The binder covered a surface of the divalent-cation tolerance protein CutA, from an unclassified Polynucleobacter, formed mainly by two helices and an adjoining loop. All structures and effects on binding described here were predicted by computer, and none was measured at the bench.

Target sequence: MSKICLLITTFPSAEEAQVFGKLVVGNHLAACIQIQAPCTSIYQWEGVLETTQEYPVHIKTASSNKEALKKFIREHHSYEVPEIVCIDVDDVDTTYAEWVVNQTNKENKK

Starting 85-residue minibinder: GEEREEDSSSRRRRSRVSEFYDIAIEALRRALNGDEGFEDYMERLRTYLSPEMFDVFERFVAEERERRRRRSGSGDEASARRRAQ

The two are predicted to dock like this:
């Protein structure tokens, strides 16, 4: 069983991603949120082919927090149907994984 | 406005959550600019956040205000950073 996971979601602006990230990391739901460079998203919606700019974010958290983090995203994301993709990390440096787990435990936060 | 394409027509926005982000972003902007109205924005956020989440965001805003004040006032951190570079 993986110790940590990577969750990917996407925001319509860097500012929203930043506010979201501060809440997630500050509440110990994740150790790290990495706001990516903007990307171009191409998709169809209600018959219209859309092209828009979005900001992907990569979130590292303990596997034990996975469901809480997904719930938080569903509740606090401005999209009704946000991207919520979770990847279990099969191979990770032990020291890094320990840091991620420690950052997501409110009771042990130093 | 230019937000017409930002609505990402296939990604319908939740109006209450979008309102939260608008208010939170403005509170942050005011903190970074040293503008005095940020308390009004923080008070409005109480209806959007649990007490625990509000405390997190409030600390974040306070830290940003302190960081801005230290850069414009004392300059100790800025001086050390310039010398380190």
């Amino acid at each position: 069983m993986s110790k940590i996971c990577l969750l990917i979601t996407t925001f319509p602006s860097a500012e929203e991603a930043q506010v979201f990230g501060k809440l997630v990391v500050g509440n110990h739901l994740a150790a790290c949120i990495q706001i990516q460079a903007p990307c171009t998203s191409i998709y169809q919606w209600e018959g219209v082919l859309e092209t828009t700019q979005e900001y992907p974010v990569h979130i590292k958290t303990a596997s034990s927090n996975k469901e809480a983090l997904k719930k938080f995203i569903r509740e606090h994301h401005s999209y009704e149907v946000p991207e919520i993709v979770c990847i279990d990390v099969d191979d990770v440096d032990t020291t890094y994984a320990e840091w991620v787990v420690n950052q997501t435990n409110k009771e042990n936060k130093k | 406005g230019e937000e017409r394409e930002e609505d990402s027509s296939s990604r319908r926005r939740r109006s209450r959550v979008s309102e939260f982000y608008d208010i939170a972003i403005e509170a942050l902007r005011r903190a970074l600019n040293g503008d005095e109205g940020f308390e009004d924005y923080m008070e409005r956020l109480r209806t959007y956040l649990s007490p625990e989440m509000f405390d997190v965001f409030e600390r974040f805003v306070a830290e940003e205000r302190e960081r801005r004040r230290r850069r414009s006032g004392s300059g100790d951190e800025a001086s050390a950073r310039r010398r380190a570079q």

Initially, binder loop residues R12 to R14 ran alongside target S78 to E80, while the binder's first and third helices covered target V19, F20, L23, F72 and H76. Each trial made replacements in the template, the best design up to that point, and was compared with it. Only improvements were carried forward.

In trial 1, V56→T left the modelled interface essentially unchanged. In the third helix, threonine kept valine's contacts with target G26 and N27, lost L23 and added a hydrogen bond to N27, apparently an even trade.

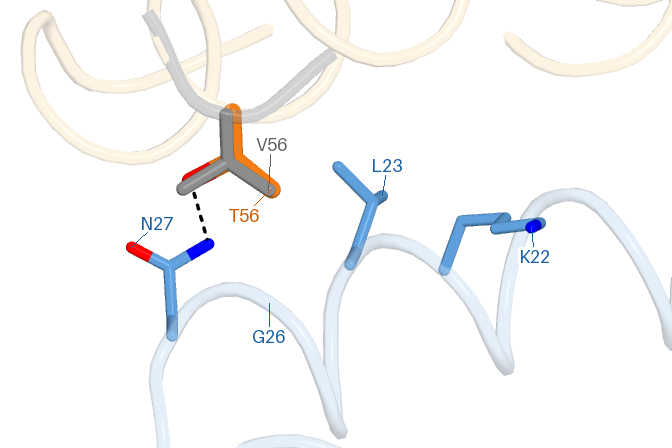
V56→T beside target K22, L23, G26 and N27, with the old side chain gray, the new one orange and target residues blue. Dashes in these pictures mark polar contacts in a single prediction; a bond that most other predictions lack is treated as absent in the text.

R12→H, in trial 2, made no appreciable difference. Histidine added packing against target W45 and preserved the hydrogen bond to E80, which joined two backbones and so did not require arginine.

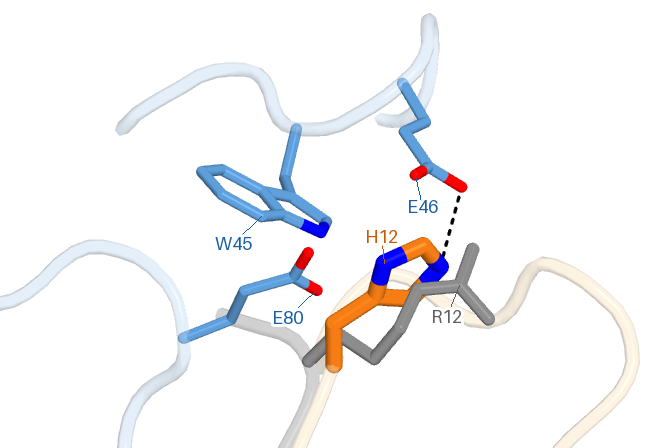
R12→H with target W45, E46 and E80.

Trial 3 combined S10→V with E52→R, and the modelled interface held level. The loop serine had lacked a stable partner, and valine only grazed target Y43, W45 and E50. In the third helix, arginine gave up a salt bridge to target K106 for faint contacts with N27 and N108, suggesting that the bridge was dispensable.

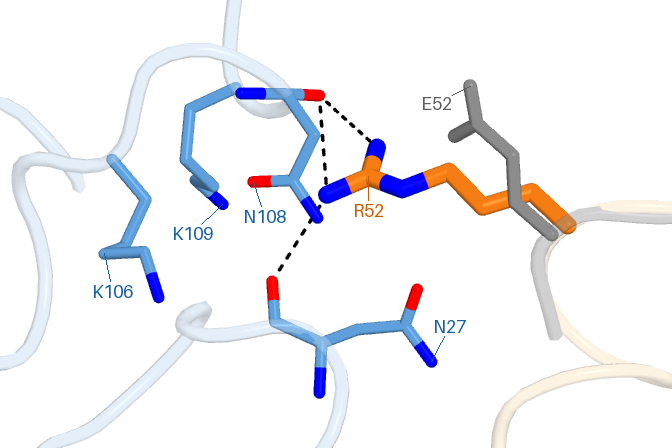
E52→R with target N27, K106, N108 and K109.

With R13→K and S18→G in trial 4, the modelled interface deteriorated. Arginine had rested against target P12, S78 and Y79, whereas lysine, despite its equal charge, retained only S78. Glycine lost serine's marginal contact with target S78 and may have loosened the first helix. Either replacement could have been responsible.

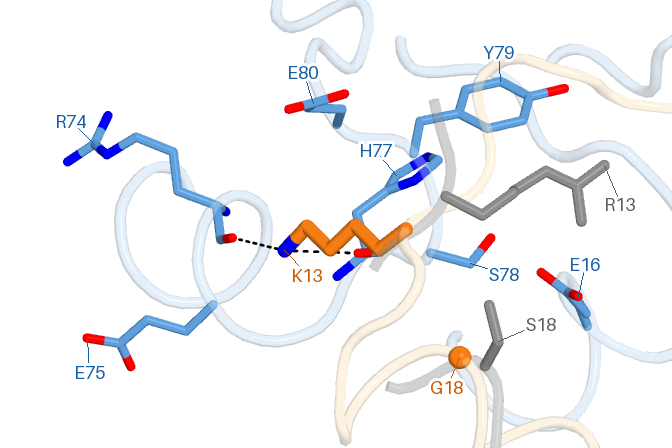
R13→K and S18→G with target E16, R74, E75 and H77 to E80.

Trial 5 introduced S10→A and M53→L, and the modelled interface improved. Unlike serine, alanine lay against target Y43 and E50 and made a backbone hydrogen bond to W45, while binder R11 gained contact with target Y43. In the third helix, leucine kept methionine's packing on target F72 and H76 and added N27. Their separate contributions were unresolved, and both entered the template.

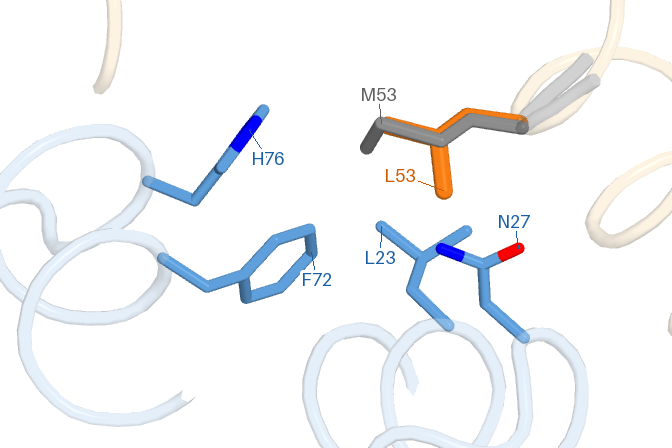
M53→L with target L23, N27, F72 and H76.

After L49→M and E64→D in trial 6, the modelled interface deteriorated. Loop position 49 lost its light touch on target L23, and binder L53 shifted from target N27 to L23. In the third helix, aspartate turned a marginal contact with target K22 into a salt bridge, evidently too little to rescue the pair.

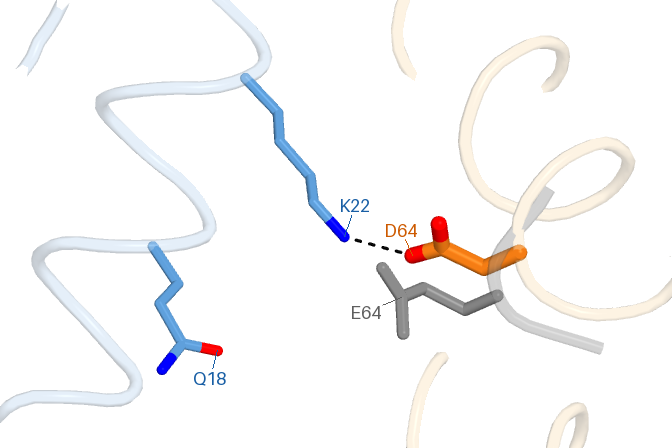
E64→D with target Q18 and K22.

D76→S and A80→D had no clear effect in trial 7. These positions, in a loop and the fourth helix respectively, made no lasting target contact before or after.

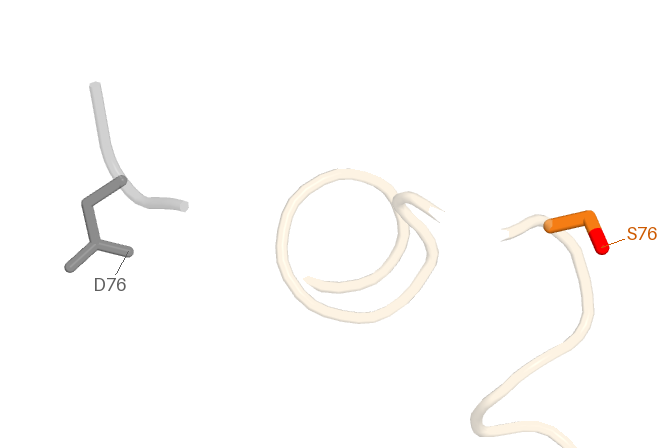
D76→S, with the old binder overlaid on the new pose and no target residue near enough to draw.

Trial 8, S9→A, left the modelled interface much as it was. This loop position merely exchanged glancing contacts with target Y43 and Y79 for similarly faint ones with W45 and E50.

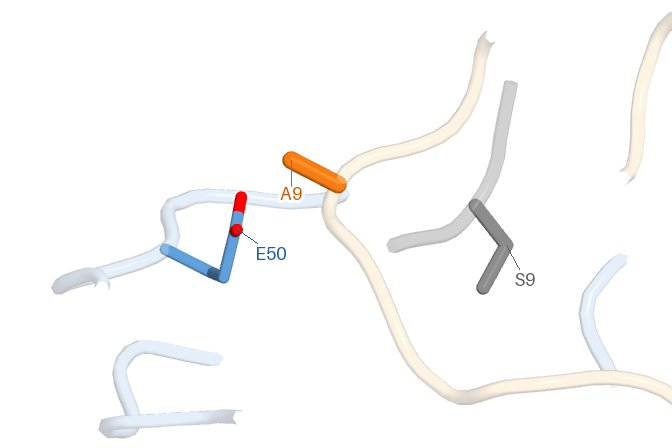
S9→A near target E50, with the old binder overlaid on the new pose.

When trial 9 paired R14→M with E52→F, the modelled interface deteriorated. Arginine had hydrogen-bonded to the backbone of target R74, E75 and H77, at a helix end where exposed carbonyls generally suit a positive donor. Methionine lost those bonds and the packing on target Y79, keeping the S78 backbone bond and E80 contact. Binder R13 gained a hydrogen bond to target S78 but lost P12. The missing arginine was a plausible cause, although phenylalanine, which packed on target N27 where glutamate had only brushed it, could not be excluded.

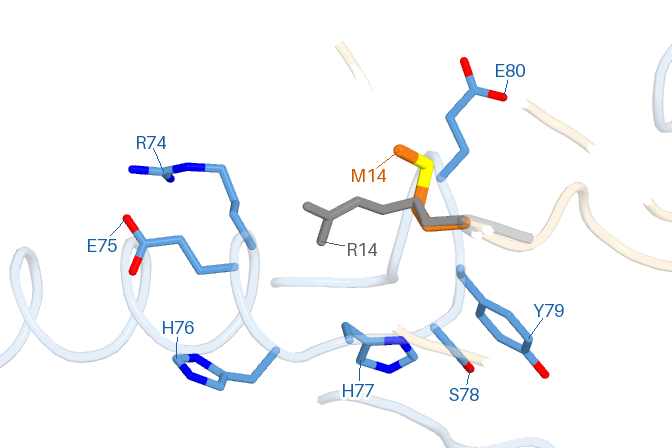
R14→M with target R74 to E80.

In trial 10, E52→N and Q85→I produced no real change. Asparagine converted a faint contact with target N27 into a hydrogen bond, perhaps too exposed to add much. The binder's terminal position 85 remained without a steady partner.

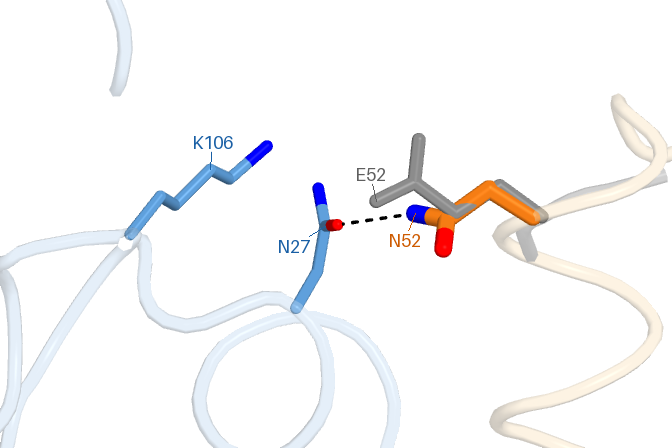
E52→N with target N27 and K106.

Trial 11 made S18→T and Y21→T in the first helix, and the modelled interface deteriorated severely. No reliable bound arrangement was predicted, so new contacts could not be assigned. Serine had only skimmed target S78, but tyrosine had packed against target E16, V19 and F20 and hydrogen-bonded to the H76 backbone. Threonine's much shorter reach made position 21 the likelier cause, though it was not tested alone.

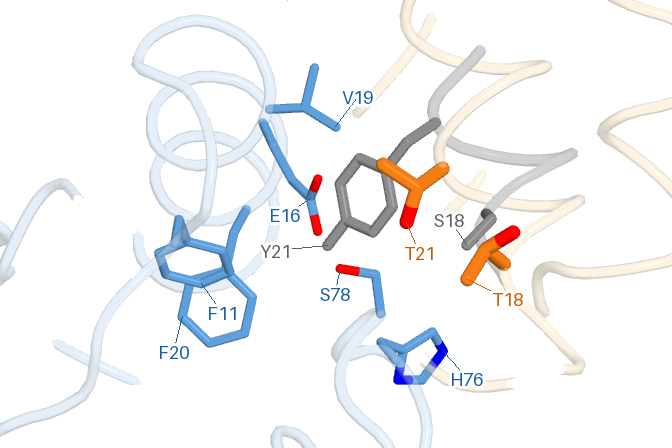
Y21→T and S18→T with target F11, E16, V19, F20, H76 and S78.

With F60→V in trial 12, the modelled interface improved. Both side chains met target K22 from the third helix, but binder L28 now reached that lysine too, while binder V56 lost target L23. Removing the bulky ring may have let the helices settle around the lysine's hydrocarbon stem. V60 joined the template.

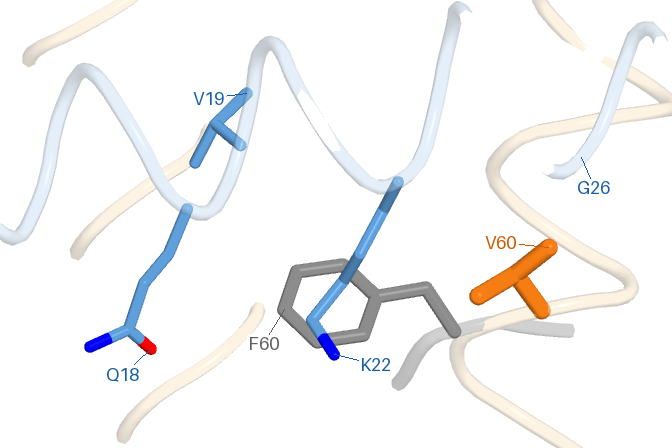
F60→V with target Q18, V19, K22 and G26.

L49→Q, in trial 13, caused the modelled interface to deteriorate. Neither residue steadily touched the target, so the effect appeared indirect. Binder F20 and A24 lost target V19, binder L53 lost target N27, and binder L53 and V56 gained target L23. The similar shift of L53 in trial 6 suggested that leucine at 49 helped position the helices better than glutamine or methionine did.

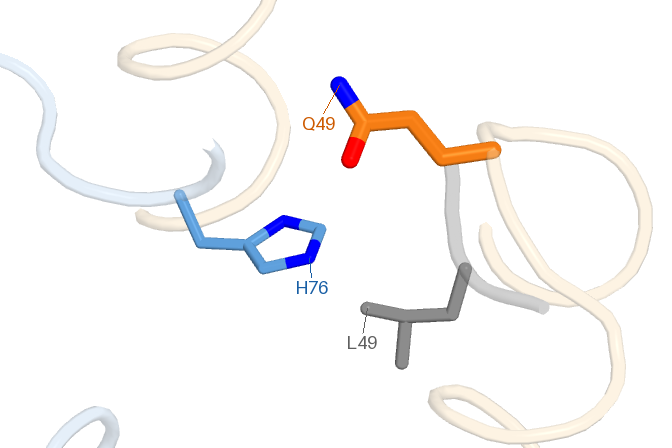
L49→Q with target H76.

Trial 14 combined R11→V and L53→A, and the modelled interface deteriorated sharply. In the loop, valine retained packing on target Y43 and Y79 but could not reproduce arginine's salt bridge to E54. Alanine lost leucine's contacts with target N27, F72 and H76 and scarcely reached L23. Binder R59 also lost its hydrogen bond to the target G26 backbone. Lost charge pairing, lost hydrophobic packing or both may have accounted for the decline.

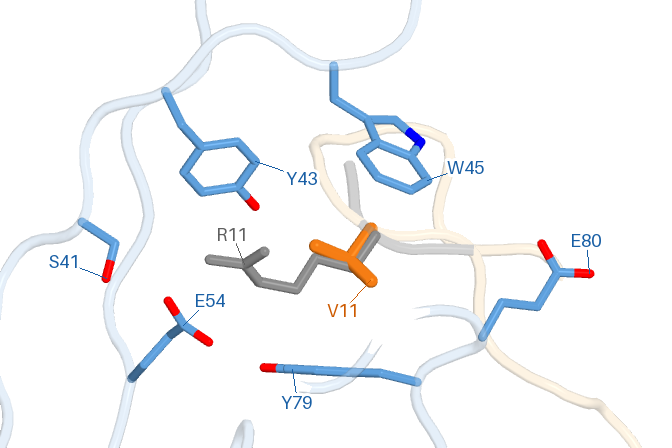
R11→V with target S41, Y43, W45, E54, Y79 and E80.

G34→L and S79→A left the modelled interface about the same in trial 15. Neither the loop position nor the fourth-helix position engaged the target, with old or new residues.

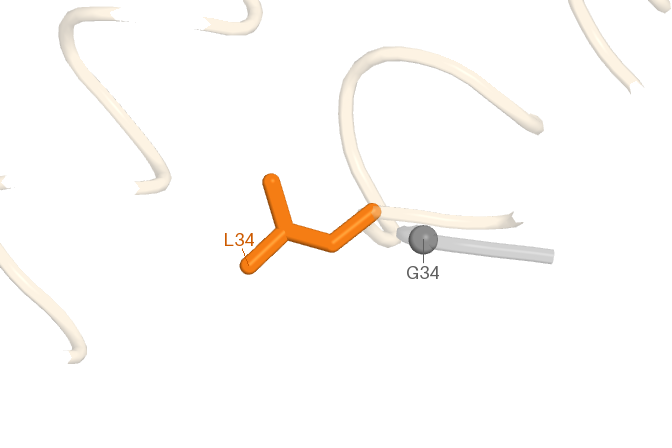
G34→L, with no target residue near enough to draw.

Following R11→F and E52→F in trial 16, the modelled interface deteriorated. F11 lay against target W45 and E80, giving up arginine's contacts with Y43 and Y79 and its bridge to E54. Position 52 had no stable target contact in either form. Both replacements of R11 thus lost the bridge and fared worse, but neither was isolated, and both designs carrying F52 also fared worse.

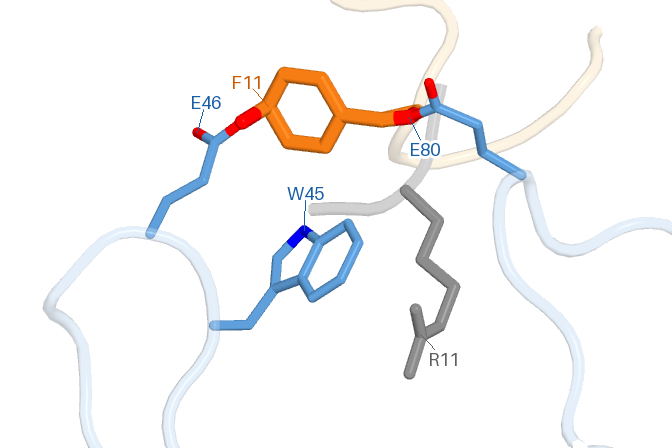
R11→F near target W45, E46 and E80, with the old binder overlaid on the new pose.

In trial 17, D22→R was effectively neutral. Neither side chain at this first-helix position held a target contact, which probably explained why the charge reversal was tolerated.

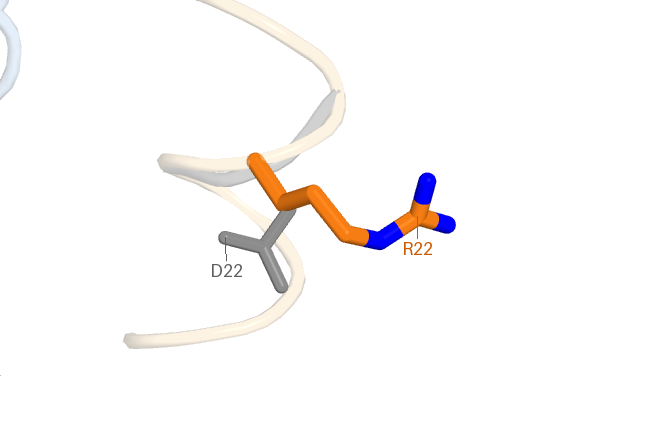
D22→R, with no target residue near enough to draw.

The best design came from trial 12 and carried S10→A, M53→L and F60→V. Its interface was predicted with confidence and improved on that of the starting design.

Final sequence: GEEREEDSSARRRRSRVSEFYDIAIEALRRALNGDEGFEDYMERLRTYLSPELFDVFERVVAEERERRRRRSGSGDEASARRRAQ

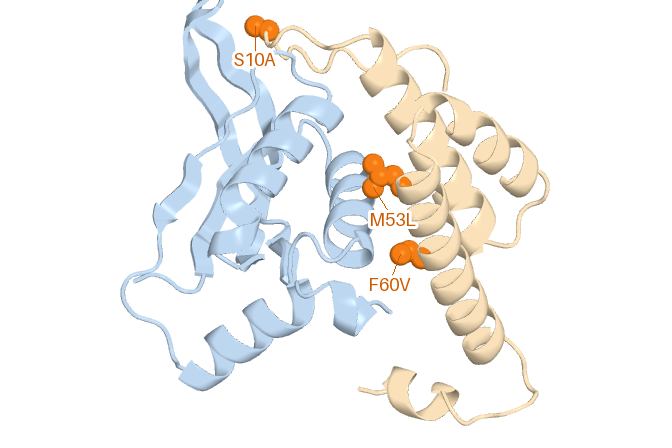
The final complex, with the target pale blue, the binder pale orange and side chains that differ from the start as orange spheres.

Overall, the predictions favored an arginine-rich binder loop that paired backbones with target S78 and E80. Small A10 fitted against target Y43 and W45, binder R11 bridged to target E54, binder R13 lay on target S78 and Y79, and binder R14 bonded to the end of the target helix. Position 12 accepted histidine as well as arginine.

On the helical surface, the predictions favored hydrophobic packing. Binder Y21 supplied a ring against target V19 and F20 and a hydrogen bond to H76, and binder L53 covered target N27, F72 and H76. Compact V60 suited target K22 better than phenylalanine, and binder L49 appeared to give indirect support. Binder V17, F20 and F57 also packed at the interface but were never varied. Changes to avoid, mostly inferred from paired replacements, included shortening Y21 or L53, replacing L49, removing arginine at 11, 13 or 14, and possibly introducing G18 or F52. Extra hydrogen bonds to target N27 and replacements near the binder's C-terminus brought no predicted gain.